# Side-chain replacements in an antibody Fv modelled against a Salsuginibacillus protein

## Starting design

The starting design was an antibody Fv modelled against the putative regulatory protein B0H94_103155 from Salsuginibacillus.

Starting Fv: VH: EVQLQESGPSLVKPSQTLSLTCSVTGDSITSRGWSWIRKFPGNKLEYMGYIGPFGGTDYHPSLKSRISITRDTSKNQYYLQLNSVTTEDTATYYCASTSFDVWGAGTTVTVSS VL: DIVLTQSPATLSVTPGDSVSLSCRASQSVRDDLHWYQQKSHESPRLLIKYADERLSGIPSRFSGSGSGTDFTLSINSVETEDFGMYFCQQVDNLPYTFGGGTKLEIK

Target, possibly a single domain: MNEKPINLGFGNMMPPGRIVSIVNSDSAPTKRLIQEARDRKMLIDVTNGRKTRSIILADSDHVILSAIQPETVAQRLHTTDEEE

Here is the predicted structure of the unmutated complex.
């Protein structure tokens, strides 16, 4: 089965099987989550300077900041599974 | 603390290639995106482009035919290359994080015969 | 390209005065607008991000407001160290663009 990478914004591509969860930037104490990941050097910012909309947790324990709405990221996961 | 420092020539002849280096300390260049901005005489600022944490690039459309932004992750440096320069490329060049909260001090480049 | 128009071009004030600087966008940039201070021979310093979020270490006399196309940077009781250039920048659509600046100078 071919799993095409999904765009997390601005051409930053990630294999969908590596995503553990997608968190809305408004729905949790996100500043603490982000700061803890930064302190551990496990933060990756792919927002290109735009406002963070999604916080993506990877199976490597990286925290990825994306400017893409969480619903859009979730939709891209579903579409990727059907494109084979 | 993240710090950025530009380096390169201060004088470039027309039709040549302008090459600048940004050295980054205090963070890995793979953790976020990094940009180049220039300020022309007369206080006009122009965003030139960026390189992302995964190595992808995006360029200002007016520069797309002659700009290249690259990086060397082992040196923690990223680079600006601007081909076929003219006197209109005379400016102060800054490197900055893509969140724009950290800037280098800037380097002034004059394009002159 | 989204054009940002800053007004006035120059503000001449006495320390202690309160001022408002305007930035108007040619189309909506939502709240994706930043404000910078730049003094002579220095790099730009980010003051306010996303229209109204003051960065850590920026004095509380600086504040930002607005959304869409009309944005304001306010400085309550200008101090002598506040004189210099102020720029707005939109980060809504690539290419990101800057305004032409407002010079804040001593009267």

Every structure and binding outcome here was computed, not measured. Numbering is sequential along each chain. Binder residues are labelled heavy or light; all others belong to the target.

Heavy P53 and heavy F54 lay against target I44 and V46, while heavy S31 made a backbone hydrogen bond with D45. Target N48 met heavy Y50, heavy T98 and light Y96. Light L94 rested on F10, light Y50 lay along G49–K51, and light D31 formed a salt bridge with K51. Each design was compared with the reference, the best design up to that point.

## Heavy T30→V / light V91→E

Heavy T30 grazed target I44, and light V91 grazed G49 and R50. Introducing heavy T30→V / light V91→E was predicted to lower binding sharply. No reliable pose emerged. Burying a carboxylate may have been costly despite the nearby arginine, but neither replacement was tested alone.

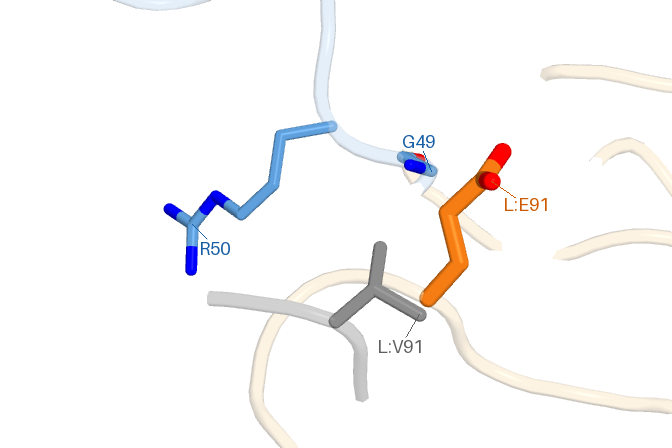
Light V91→E near target G49 and R50, with the old side chain gray, the new one orange and target residues blue. These views use one predicted model apiece and draw its polar contacts as dashes; some don't hold up in repeat predictions, and the text doesn't count them.

## Heavy F54→Y / light L94→K

Heavy F54 lay against target N12, I44 and V46, and light L94 against F10. Heavy F54→Y / light L94→K severely compromised predicted affinity. Both new residues kept those partners, and a hydrogen bond to N48 passed from light Y96 to heavy T98. These contacts did not explain the loss, though a hydroxyl or charge may have been unwelcome against nonpolar surfaces.

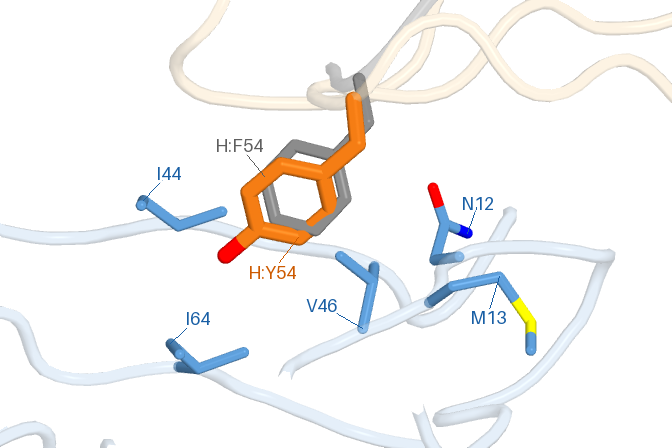
Heavy F54→Y with target N12, M13, I44, V46 and I64.

## Light R30→D / light V91→T

Light R30 sat near the like charges of target R50 and R53, and light V91 brushed G49 and R50. Variant light R30→D / light V91→T behaved in the model much like the reference. The aspartate found no steady partner, and the threonine remained a marginal contact. Removing the apparent repulsion brought no net gain, perhaps because solvent already screened it.

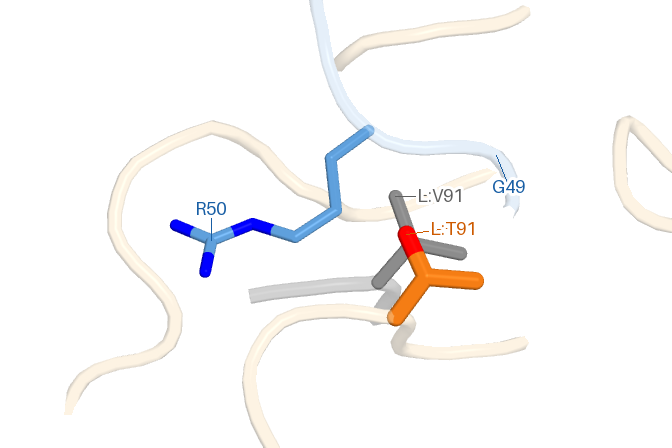
Light V91→T beside target G49 and R50.

## Light Y50→T / light Y96→F

Light Y50 hydrogen-bonded to the backbone of target G49 and R50 and leaned on R50 and K51. Light Y96 hydrogen-bonded to N48 and touched R50. Bearing light Y50→T / light Y96→F, the binder was expected to bind with about unchanged strength. Those hydrogen bonds vanished, but the phenylalanine met F10 and light D32 gained a salt bridge with R50, possibly compensating.

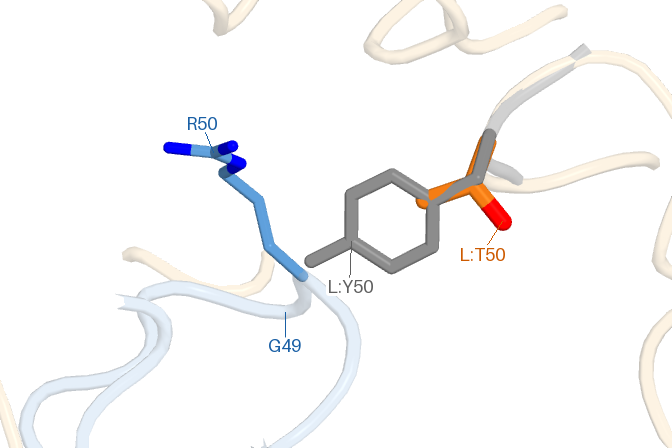
Light Y50→T near target G49 and R50, with the old binder superposed on the new pose.

## Heavy T98→S / light D92→H

Heavy T98 rested against target N48, and light D92 scarcely reached R50. Next to the reference, heavy T98→S / light D92→H was predicted to bind better, and it became the new reference.

The serine kept the N48 contact and added a backbone hydrogen bond with G49, while the histidine's backbone bonded to R50. Light R30 no longer lay near R50, and light Y96 lost one bond to N48. A closer main-chain fit to this target loop may have helped, though neither replacement could be credited alone.

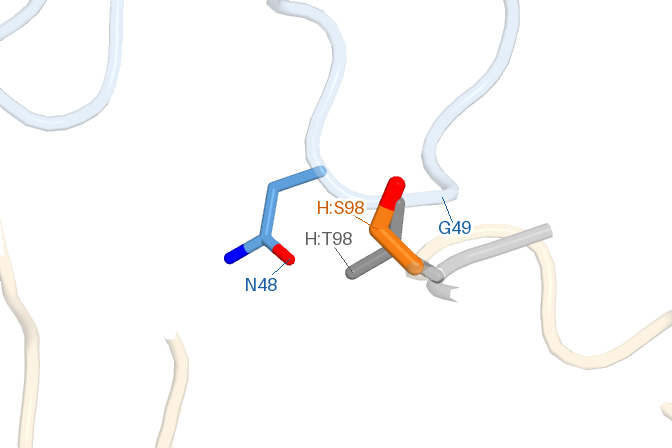
Heavy T98→S beside target N48 and G49.

## Heavy R32→K

Heavy R32 made only glancing contact with target D45. Introducing heavy R32→K was predicted to leave binding intact. The lysine was equally peripheral and preserved the charge, which probably explained the tolerance.

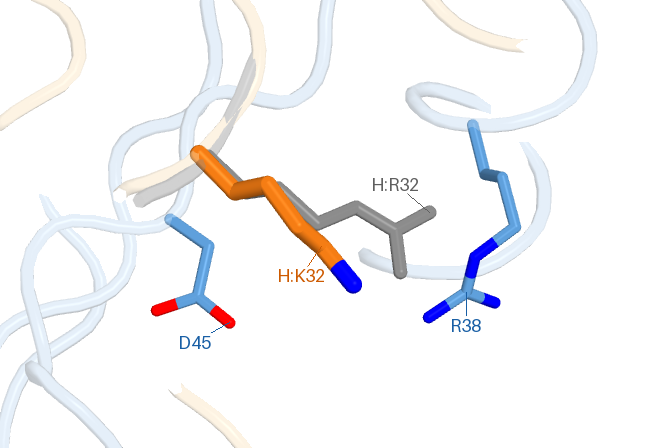
Heavy R32→K with target R38 and D45.

## Heavy T30→K / heavy S31→R

Heavy T30 skimmed target I44, and heavy S31 bonded to D45 through the backbone. Heavy T30→K / heavy S31→R spared predicted affinity. The lysine stayed marginal, while the arginine kept the backbone bond and reached K41. Light Y50 lost its packing against R50. The bond to D45 probably survived because it required no particular side chain.

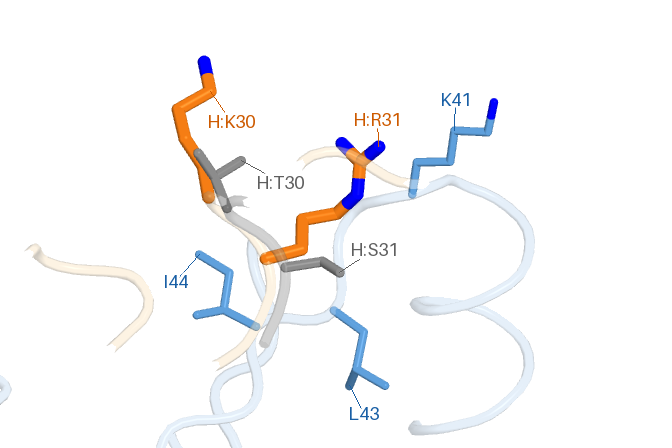
Heavy T30→K / heavy S31→R near target K41, L43 and I44.

## Heavy P53→R / light Y96→W

Heavy P53 sat against target I44 and V46, and light Y96 bonded to the N48 backbone. Variant heavy P53→R / light Y96→W behaved in the model as a severely compromised binder. It could not be placed with confidence. Either larger side chain might have crowded the interface, and arginine also brought charge to a hydrophobic patch.

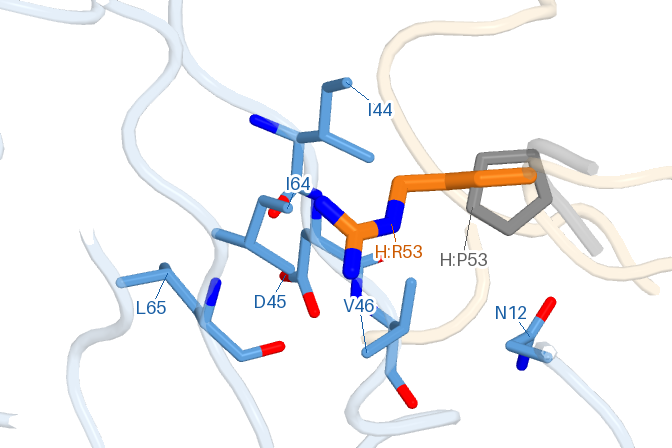
Heavy P53→R superposed on the reference pose, near target N12, I44, D45, V46, I64 and L65.

## Heavy P53→A / light L94→V

Heavy P53 contacted target I44 and V46, and light L94 contacted F10. Bearing heavy P53→A / light L94→V, the binder had about the same predicted strength. Packing diminished at both sites, but the backbones of heavy A53 and heavy F54 bonded to N12, and light Y96 settled against N48. These gains may have offset the losses.

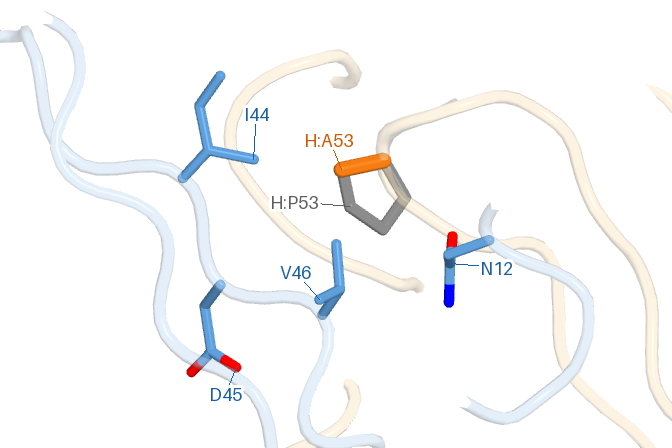
Heavy P53→A with target N12, I44, D45 and V46.

## Light L94→S

Light L94 lay against target F10. Next to the reference, light L94→S was predicted to bind better, and it was carried forward.

The serine only brushed F10, which heavy Y50 now contacted. Heavy P53 reached D45 and the heavy F54 backbone bonded to N12, while light Y50 lost contacts with R50 and K51. A small polar residue may have let the heavy chain seat more closely. Valine, tried alongside another replacement, had given no such benefit.

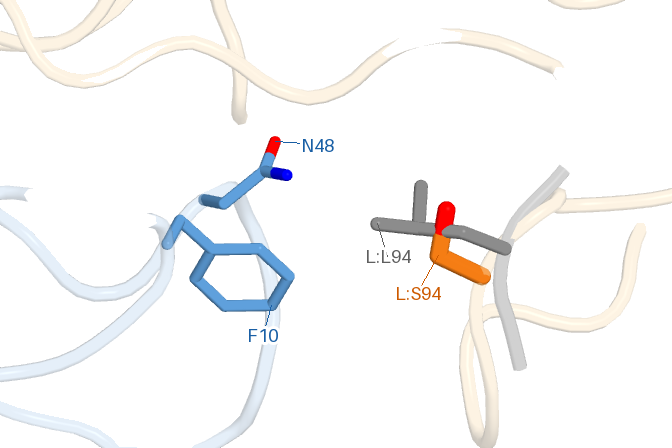
Light L94→S near target F10 and N48.

## Heavy S31→W / heavy R32→K

Heavy S31 made its backbone bond with target D45, which heavy R32 grazed. Introducing heavy S31→W / heavy R32→K was predicted to raise binding, and this design became the reference.

The tryptophan kept the bond and spread across R38, L43, I44 and D45, while the lysine stayed peripheral. Because heavy R32→K alone had been neutral in an earlier reference, the indole's broad contact was the likelier source of the gain.

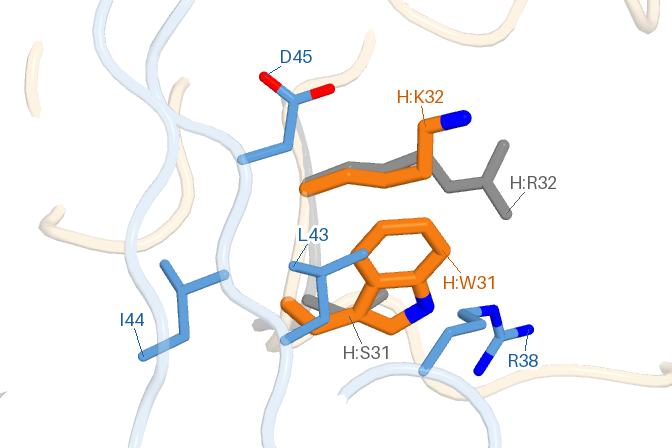
Heavy S31→W / heavy R32→K with target R38, L43, I44 and D45.

## Heavy Y50→K / light Y96→W

Heavy Y50 bonded to target N12 and lay against N48. Light Y96 bonded to the N48 backbone and touched N48 and R50. Heavy Y50→K / light Y96→W greatly compromised predicted affinity, leaving no trustworthy pose. Both designs containing light W96 had fared badly whereas phenylalanine was tolerated, suggesting limited room. However, tryptophan was never tested alone, and a buried lysine could also have been responsible.

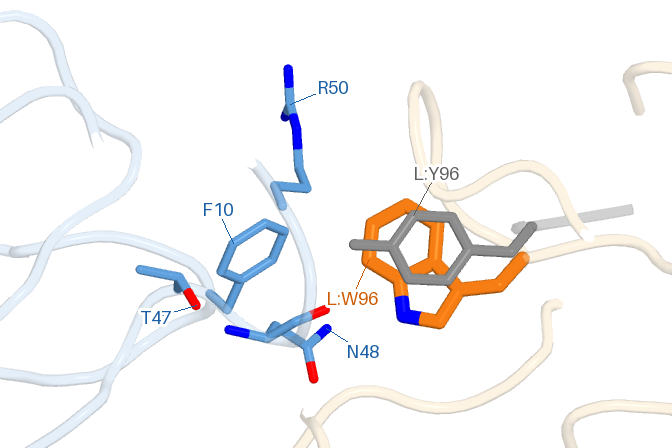
Light Y96→W near target F10, T47, N48 and R50.

## Heavy D27→T / heavy F54→L

Heavy D27 formed a salt bridge with target R38. Heavy F54 contacted N12, I44, V46 and I64, and its backbone bonded to N12. Variant heavy D27→T / heavy F54→L was modelled as equivalent to the reference. The salt bridge and the I64 contact disappeared, but leucine retained the rest. A nonpolar side chain apparently sufficed without being aromatic.

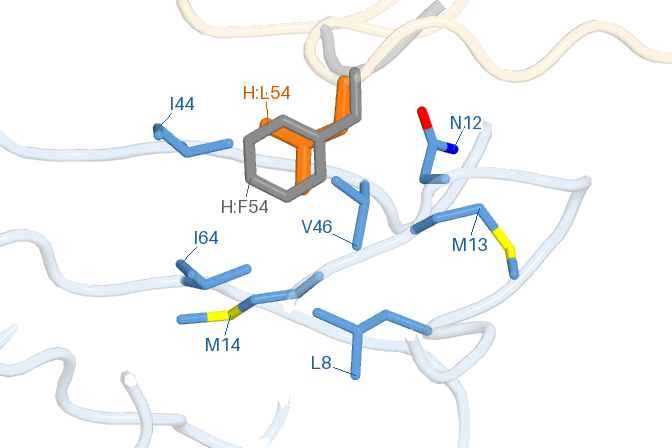
Heavy F54→L among target L8, N12, M13, M14, I44, V46 and I64.

## Light V91→L

Light V91 made slight contact with target G49 and R50. Bearing light V91→L, the binder was expected to bind about as strongly as before. The leucine rested on G49 and its backbone bonded to R50. The contacts did not explain why this brought no gain.

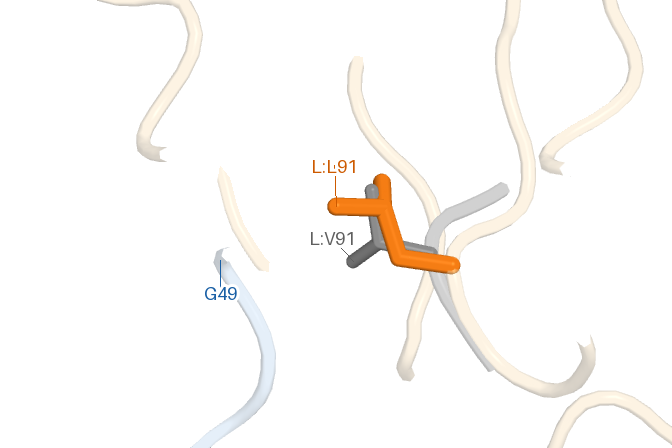
Light V91→L beside target G49.

## Heavy W31→R / heavy T57→Y

Heavy W31 covered target R38 and L43–D45, and heavy T57 made a backbone bond with F10. Next to the reference, heavy W31→R / heavy T57→Y was predicted to bind about equally well, and it was not retained.

The backbone bonds to D45 and F10 persisted, and the arginine touched K41 and bonded to its backbone. Heavy F54 gained contacts with L8 and M13, while heavy P53 lost D45. These new contacts may have made up for the indole, so tryptophan did not appear indispensable.

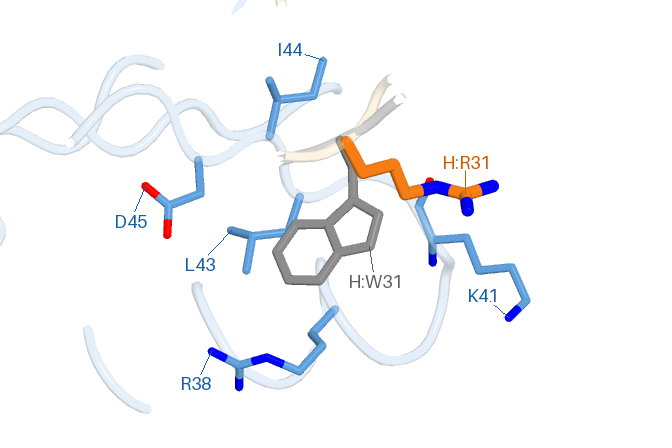
Heavy W31→R with target R38, K41, L43, I44 and D45.

## Final design and what the predictions favored

The best design carried heavy S31→W / R32→K / T98→S and light D92→H / L94→S. It was predicted to bind far better than the starting design, with a confidently modelled interface.

Final Fv: VH: EVQLQESGPSLVKPSQTLSLTCSVTGDSITWKGWSWIRKFPGNKLEYMGYIGPFGGTDYHPSLKSRISITRDTSKNQYYLQLNSVTTEDTATYYCASSSFDVWGAGTTVTVSS VL: DIVLTQSPATLSVTPGDSVSLSCRASQSVRDDLHWYQQKSHESPRLLIKYADERLSGIPSRFSGSGSGTDFTLSINSVETEDFGMYFCQQVHNSPYTFGGGTKLEIK

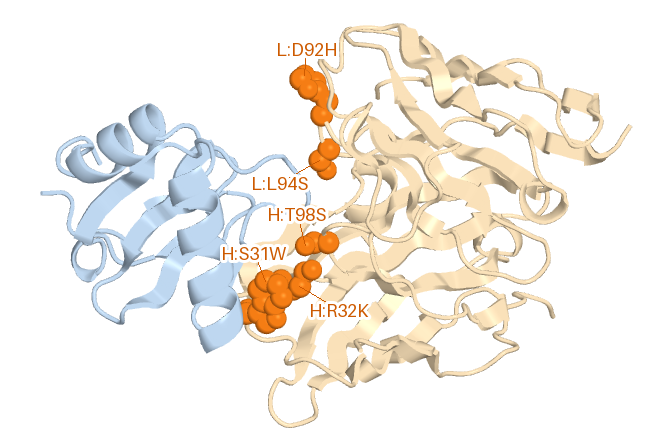
The final complex, with the target pale blue, the binder pale orange and side chains differing from the start as orange spheres.

The predictions favored nonpolar residues against target I44 and V46: proline or alanine at heavy 53, and phenylalanine or leucine at heavy 54. Nearby, they favored tryptophan at heavy 31, with its backbone bonded to D45, although arginine was tolerated. Target N48 was enclosed by heavy Y47, Y50, D58 and S98 and by light Y96, a site that seemed to suit hydrogen-bonding side chains. Small serine was favored at light 94, beside F10, and serine at heavy 98 was favored together with histidine at light 92.

Charge changes at the rim brought no evident predicted gain. The combinations to avoid placed tryptophan at light 96, a new charge at heavy 50, heavy 53, light 91 or light 94, or tyrosine at heavy 54. Each of these was tested only in a pair, so the individual penalties remained inferences.